Among the residues that line this binding site, one tryptophan stands out: it is the only one there, set among leucines, an isoleucine and several arginines. The target is EutR, a DNA-binding transcriptional activator of the helix-turn-helix type from Gammaproteobacteria, and the binder is a nanobody. Every structure and every outcome below is computed, a reasonable estimate at best, and nothing has been measured.

Target sequence: MLAMGTMLEEAQPMVSAESVSHQSYRRLLAQAREYVLENSAEPLTVLDLCQQLYVSRRTLQNAFHAILGIGPNAWLKRIRLNAVRRELISPWSERETVKEAAMQWGFWHLGQFATDYQQLFAEKPSMTLHHRLRQWV

Starting nanobody: QVQLVESGGGLVQPGGSLRLSCAASGFTFTEYAMNWYRQVPGQGLEWVTSISYDGSASYADSVKGRFTVSRDNPKSTVSLQMNSLKPEDTGVYYCMAIDVLNVDRYHWGQGTQVTVSS

Here is the predicted structure of the unmutated complex.
Amino acid sequence: MLAMGTMLEEAQPMVSAESVSHQSYRRLLAQAREYVLENSAEPLTVLDLCQQLYVSRRTLQNAFHAILGIGPNAWLKRIRLNAVRRELISPWSERETVKEAAMQWGFWHLGQFATDYQQLFAEKPSMTLHHRLRQWV
Amino acid sequence: QVQLVESGGGLVQPGGSLRLSCAASGFTFTEYAMNWYRQVPGQGLEWVTSISYDGSASYADSVKGRFTVSRDNPKSTVSLQMNSLKPEDTGVYYCMAIDVLNVDRYHWGQGTQVTVSS
């Protein structure tokens, strides 16, 4: 029998043939994600990523844009928006207001936060909290 | 079930244009960055372009100014407008979706053939 599943490789070999630079970029992004998850209690900065991953800001920018079409700042903001949403959904959260949850994750301009949140989730943050309260009553 | 279905490939003369489309289903489209890759005969897979949920896009140097990527989030589609096509652009074009927050989660389409020849 063949050492690898060559019978399925028509769908899989294309991934393994990806250019070396893009494989390296995807690995770098995976490492960035692992670091963020291991440090999820605090908002991280692009500088933190550069220092942890031992890469320049330019390299990080290039990797993020090439793979995701956005820069690392926008990526970190999306992580923080998702963290706020997890707080607003969770019946175990000690945060009882949108303001408390947003501020925990580094959002001090609440009008802009609400706009960004709605753009990403197609729902106002107040409505997310409302659904939590209705579901758990 | 995740599906990515490319369409719009075909035979075109040098200098011509084609528009590729990729229809996505089975995942929350705005959670994914969308990519086009191509496999050129005799070469490995080459990255062509990436586009984020908000329309921000990046391009390989070889296609800048000739190709334009766009996405329609309500319809869960991504498109690639290819102008001023060259024989070097011949290949199988693949749509790829990658989860912005979990880059180990990605999906490939089946590909569509583009042939630039007289």

Numbering simply counts along each chain, so it differs from antibody schemes. The tryptophan is target Trp75, and in the starting model the backbone of binder Val100, in CDR3, hydrogen-bonds to it. Each trial below changes the best design so far, called the parent.

### Trial 1: CDR3, position 103

Relative to the parent, is the Val103 to Lys mutant a tighter or a looser binder of the target?

Result: Looser, by a large predicted margin, so the parent stays. Val103 rests against target Leu29, Ala30 and Leu68, a nonpolar patch. The mutant has no reliable modelled pose, so its new contacts can't be read. A likely reason is that lysine's charge is poorly suited to such greasy surroundings.

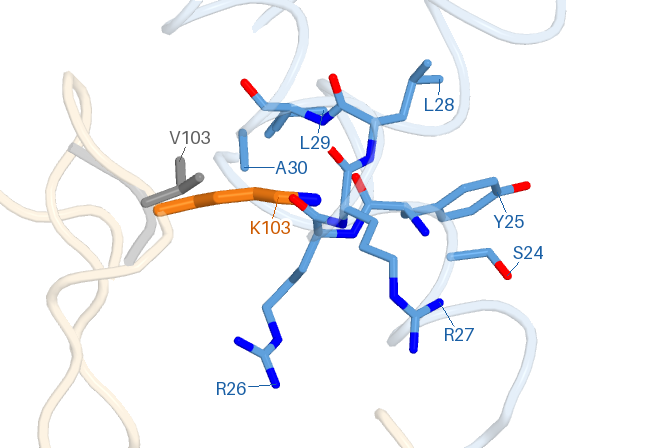
Val103 to Lys, laid onto the earlier design's pose, with the old side chain gray, the new one orange and target residues including Leu29 and Ala30 blue. Dashes in these pictures mark polar contacts in a single prediction; a bond that most other predictions lack is treated as absent in the text.

### Trial 2: CDR2, position 53

Does Tyr53 to Glu sacrifice binding strength?

Result: No, predicted strength improves, and this mutant becomes the parent. Tyr53 touches target Gln119; Glu53 instead forms a salt bridge with target Arg78. Nearby, binder Asp54 also pairs with Arg78, and Tyr37 gains a hydrogen bond to target His22. Some contacts go, including a backbone hydrogen bond from Thr30 to Arg78. The gain plausibly comes from putting negative charge beside an arginine.

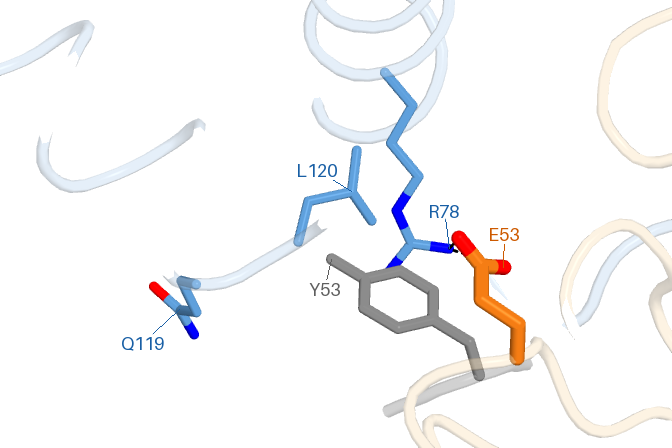
Tyr53 to Glu, with target residues Arg78, Gln119 and Leu120.

### Trial 3: CDR2, position 50

What's the binding verdict on Ser50 to Arg?

Result: Unfavorable, with much weaker binding predicted; the parent is kept. The Ser50 side chain hydrogen-bonds to the backbone of target Ala66. Arg50 does that and more, also reaching the backbone of His65 and touching Ile67 and Leu68. Yet the whole pose shifts, and binder Asn35 and Tyr37 lose their contacts with Ile67 and His22. Arginine is probably too bulky here, its own new contacts costing others.

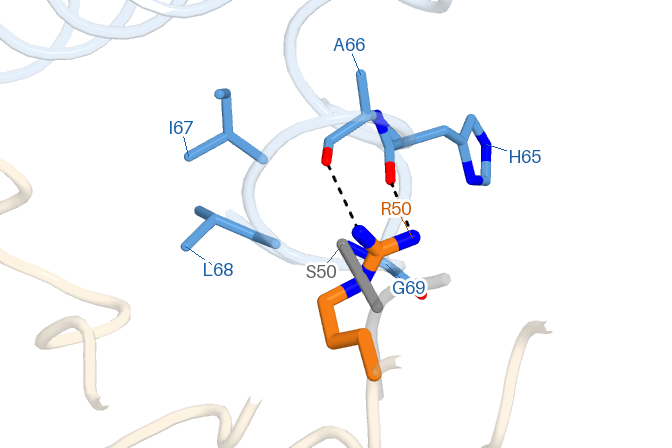
Ser50 to Arg, with target residues His65, Ala66, Ile67, Leu68 and Gly69.

### Trial 4: CDR2, position 52

Is the Ser52 to Glu mutant a stronger or weaker binder than the parent?

Result: Weaker, and by a wide margin in the prediction, so the parent is unchanged. Ser52 makes only light contact with target Leu68, Gly69, Ile70 and Arg78. The mutant yields no pose worth trusting, so the contacts don't explain the drop. Perhaps a larger, charged side chain sits badly among mostly nonpolar neighbors, even with Arg78 close by.

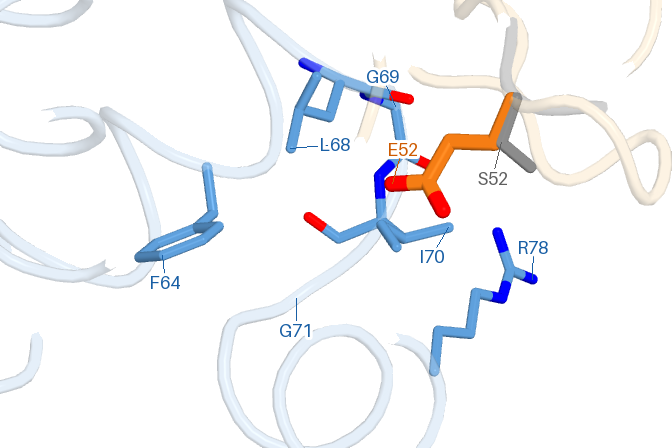
Ser52 to Glu, laid onto the earlier design's pose, with target residues including Leu68, Gly69, Ile70 and Arg78.

### Trial 5: CDR3, position 103

Relative to the parent, is the Val103 to Phe mutant a tighter or a looser binder of the target?

Result: Looser, again by a large predicted margin, and the parent carries on. In this parent, Val103 touches target Arg26, Leu29 and Ala30. Phe103 keeps the last two and adds Arg33, Leu68 and Trp75, while neighboring Asn102 loses its contact with Arg33. More contact doesn't mean a better prediction here. Phenylalanine is nonpolar like valine, so its size is the likelier problem.

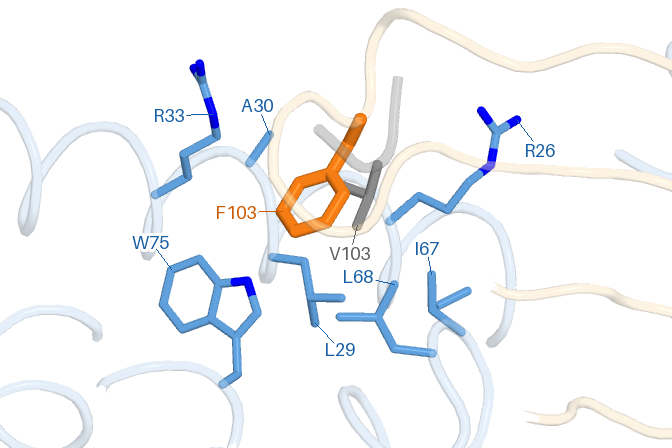
Val103 to Phe, with target residues including Leu29, Ala30, Leu68 and Trp75.

### Trial 6: CDR3, position 101

Does Leu101 to Lys sacrifice binding strength?

Result: Yes, a great deal of it is predicted to be lost, and the parent remains. The Leu101 side chain lies against target Ile79 and Asn82, while its backbone hydrogen-bonds to Arg33. No dependable pose emerges for the mutant. One plausible cause is lysine's positive charge in a neighborhood that already holds Arg33 and Arg78.

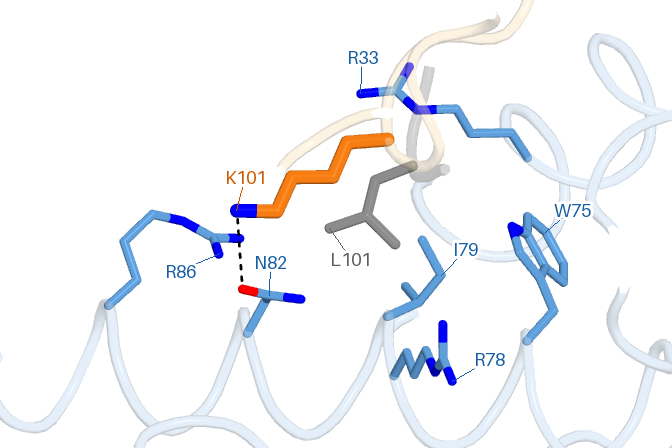
Leu101 to Lys, with target residues including Arg33, Arg78, Ile79 and Asn82.

### Trial 7: CDR2, position 56

What's the binding verdict on Ser56 to Gly?

Result: Indifferent, with no real change predicted; the parent is retained. Ser56 brushes target Gly69, Ile70 and Arg78, and Gly56 brushes only Gly69. Binder Ser52 now rests against Gly69 as well. A side chain with so little contact probably has little to lose.

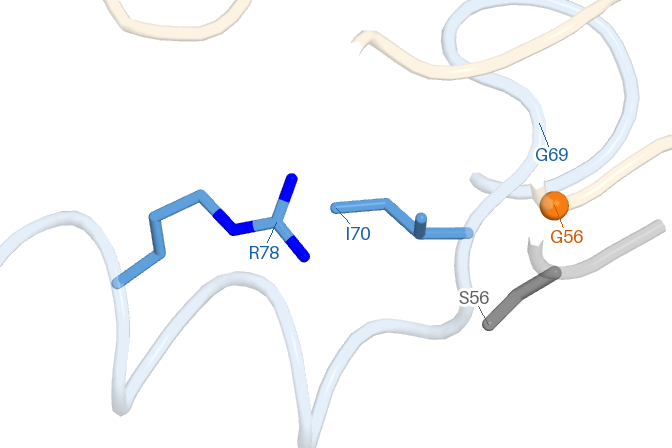
Ser56 to Gly, with target residues Gly69, Ile70 and Arg78.

### Trial 8: CDR2, position 57

Is the Ala57 to Gly mutant a stronger or weaker binder than the parent?

Result: Neither; the two are predicted to be about equal, and the parent stays in place. Alanine and glycine alike make only slight contact with target Gly69. Removing one methyl group seems to matter little at this spot.

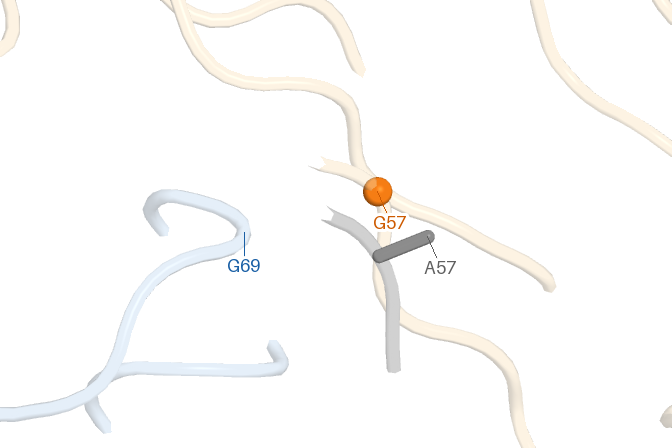
Ala57 to Gly, with target residue Gly69.

### Trial 9: CDR1 and CDR3, positions 31, 101 and 105

Relative to the parent, is the mutant carrying Glu31 to Asp, Leu101 to Tyr and Arg105 to Ile together a tighter or a looser binder of the target?

Result: Tighter, the model predicts, and the triple mutant becomes the parent. Glu31 has no steady contact, whereas Asp31 forms a salt bridge with target Arg85. Tyr101 keeps the backbone hydrogen bond to Arg33 and the contacts with Ile79 and Asn82, and adds Arg78. Position 105 has no steady contact before or after. The new charge pairing and the larger aromatic surface may both help, but this trial can't divide the credit among the three substitutions.

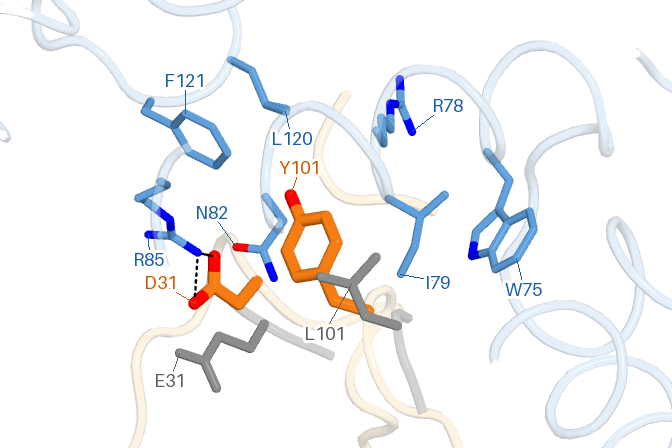
Leu101 to Tyr and Glu31 to Asp, with target residues including Arg78, Ile79, Asn82 and Arg85.

### Trial 10: CDR3, position 101

Does Tyr101 to Val sacrifice binding strength?

Result: Yes, with a large predicted loss, so the parent holds. Val101 keeps the backbone hydrogen bond to target Arg33 and still touches Ile79 and Asn82, but no longer Arg78. Elsewhere, the salt bridge from Asp31 to Arg85 disappears, as does Ile98's contact with Arg26. Valine is probably too small to fill the space tyrosine covers.

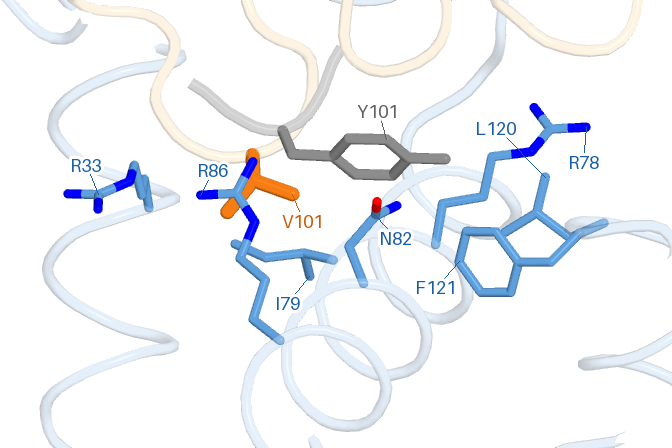
Tyr101 to Val, with target residues including Arg33, Arg78, Ile79 and Asn82.

### Trial 11: CDR2, position 53

What's the binding verdict on Glu53 to Arg?

Result: Unfavorable, with far weaker binding predicted; the parent stands. Glu53 forms a salt bridge with target Arg78. Arg53 gives no trustworthy pose, but the chemistry suggests a reason: attraction between opposite charges is replaced by repulsion between like ones.

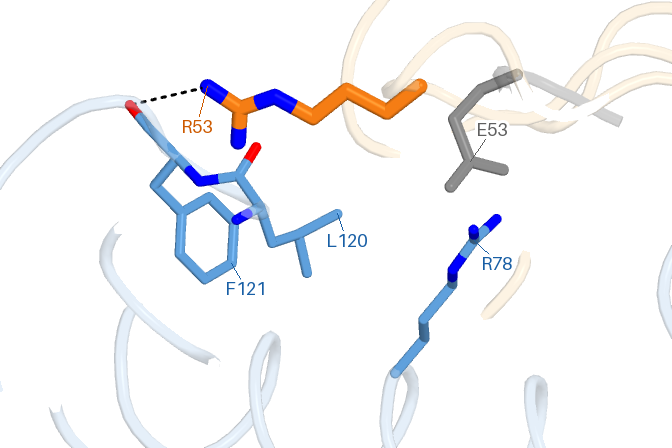
Glu53 to Arg, with target residues Arg78, Leu120 and Phe121.

### Trial 12: CDR2, position 58

Is the Ser58 to Tyr mutant a stronger or weaker binder than the parent?

Result: Stronger, according to the prediction, and this mutant is the new parent. Ser58 touches target His65 and hydrogen-bonds to both its side chain and its backbone. Tyr58 gives up the bond to the backbone, keeps the other, and spreads its contact over His65 and Gly69. The broader aromatic surface likely outweighs the lost hydrogen bond.

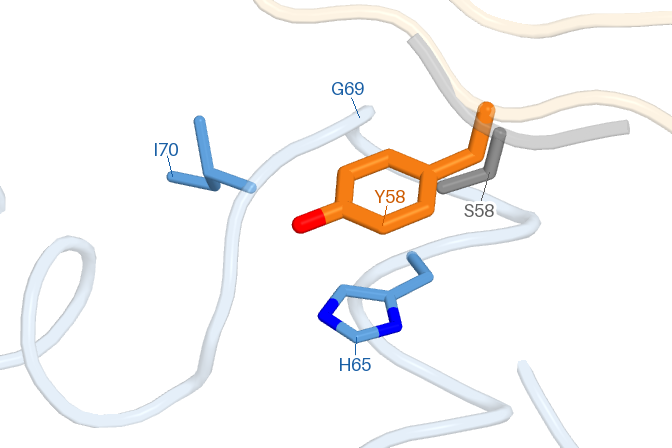
Ser58 to Tyr, with target residues His65, Gly69 and Ile70.

### Trial 13: CDR1, position 31

Relative to the parent, is the Asp31 to Glu mutant a tighter or a looser binder of the target?

Result: Looser, by prediction, so the parent is not replaced. Asp31 pairs with target Arg85, while Glu31 finds no steady partner. Binder Val100 also loses its contact with Leu68. Since the charge is the same, the difference probably lies in glutamate's extra length.

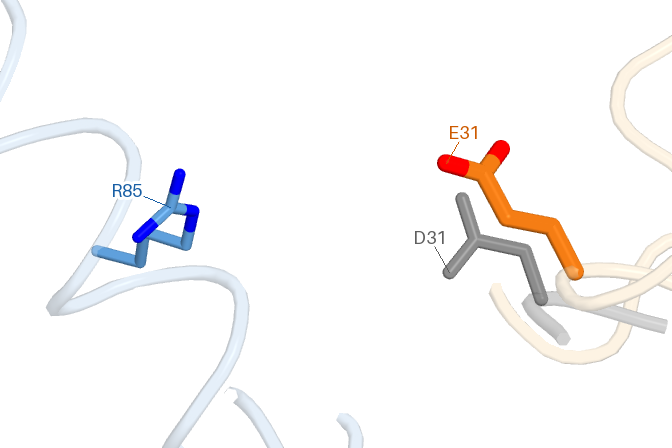
Asp31 to Glu, with target residue Arg85.

### Trial 14: CDR3, position 101

Does Tyr101 to Leu sacrifice binding strength?

Result: Yes, some strength is predicted to go, and the parent continues. Leu101 keeps every contact listed for Tyr101: the backbone hydrogen bond to target Arg33, and touches on Arg78, Ile79 and Asn82. Asp31 loses its salt bridge with Arg85, though Asp104 gains one with Arg26. Leucine's lack of an aromatic ring may matter, but the contacts at position 101 don't show how.

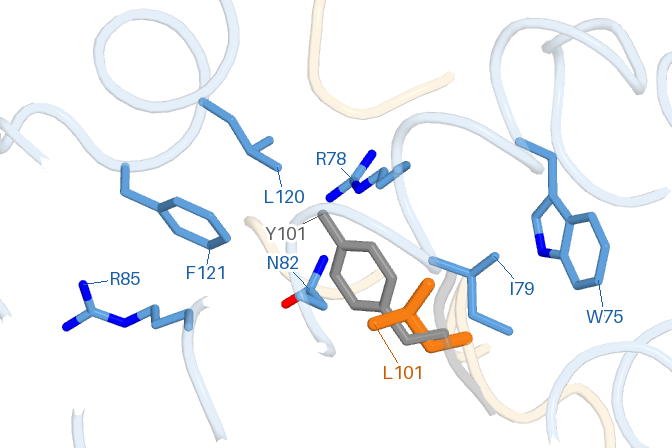
Tyr101 to Leu, with target residues including Arg78, Ile79, Asn82 and Arg85.

### Trial 15: CDR3, position 103

What's the binding verdict on Val103 to Pro?

Result: Unfavorable, with weaker binding predicted, and the parent is kept. Pro103 still touches target Leu29 and Ala30 but not Leu68, and neighboring Val100 loses Leu68 too. New contacts by the framework residues Leu45 and Trp108 don't make up for this. Proline's rigid ring may disturb the loop.

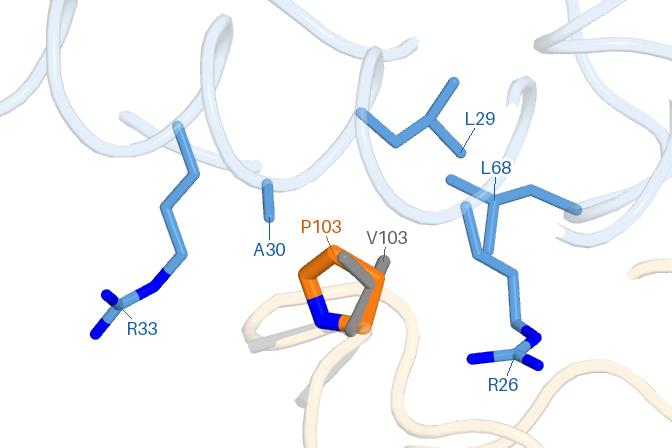
Val103 to Pro, with target residues including Leu29, Ala30 and Leu68.

### Trial 16: CDR3, position 100

Is the Val100 to Ile mutant a stronger or weaker binder than the parent?

Result: Neither; it is predicted to be about on par, so the parent remains. Both residues touch target Leu68, and both keep the backbone hydrogen bond to Trp75. The two side chains are similar enough that one probably stands in for the other.

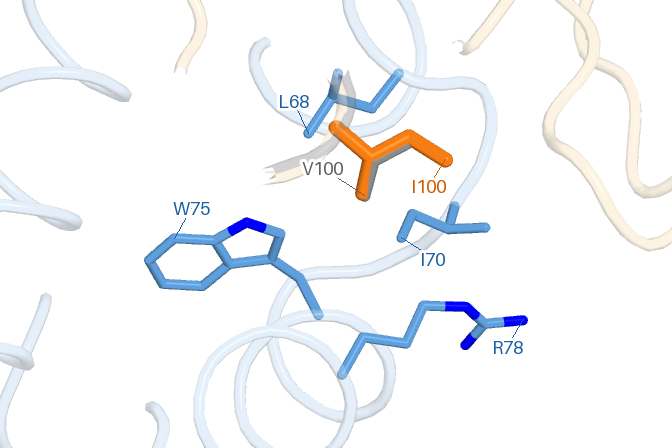
Val100 to Ile, with target residues Leu68, Ile70, Trp75 and Arg78.

### The best design

The best design is the mutant from Trial 12. It differs from the start by Glu31 to Asp, Tyr53 to Glu, Ser58 to Tyr, Leu101 to Tyr and Arg105 to Ile, and is predicted to bind far better than the start.

Final nanobody: QVQLVESGGGLVQPGGSLRLSCAASGFTFTDYAMNWYRQVPGQGLEWVTSISEDGSAYYADSVKGRFTVSRDNPKSTVSLQMNSLKPEDTGVYYCMAIDVYNVDIYHWGQGTQVTVSS

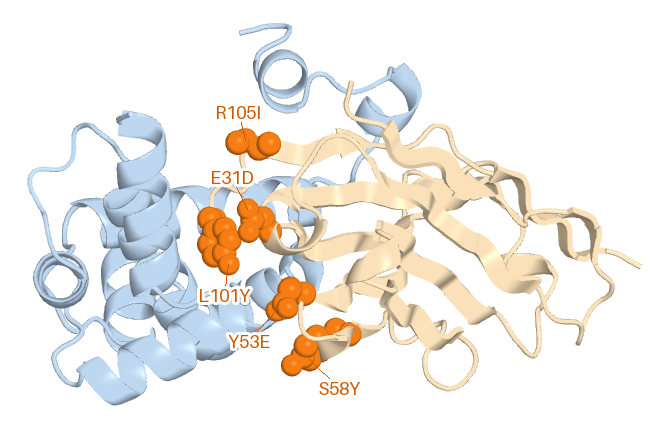
The whole final complex, with the target pale blue, the binder pale orange and the side chains that differ from the start as orange spheres.

### What this target wants from a binder

The predictions favor negative charge facing the target's arginines, if the length suits. Glutamate at 53 faces Arg78, and aspartate at 31 pairs with Arg85 where glutamate does not. Acid is no cure-all, since glutamate at 52 fares badly.

In CDR3, position 103 favors valine: lysine, phenylalanine and proline all do worse. Position 101 favors tyrosine over leucine and valine. Position 100 accepts valine or isoleucine. In CDR2, position 58 favors tyrosine against His65 and Gly69, while position 50 favors a small serine that bonds to the backbone of Ala66. Positions 56 and 57 tolerate glycine.

The clearest thing to avoid is added positive charge: lysine or arginine at 50, 53, 101 and 103 is predicted to be costly each time, though size may share the blame. The effect of isoleucine at 105 stays unknown, because it was never tested alone.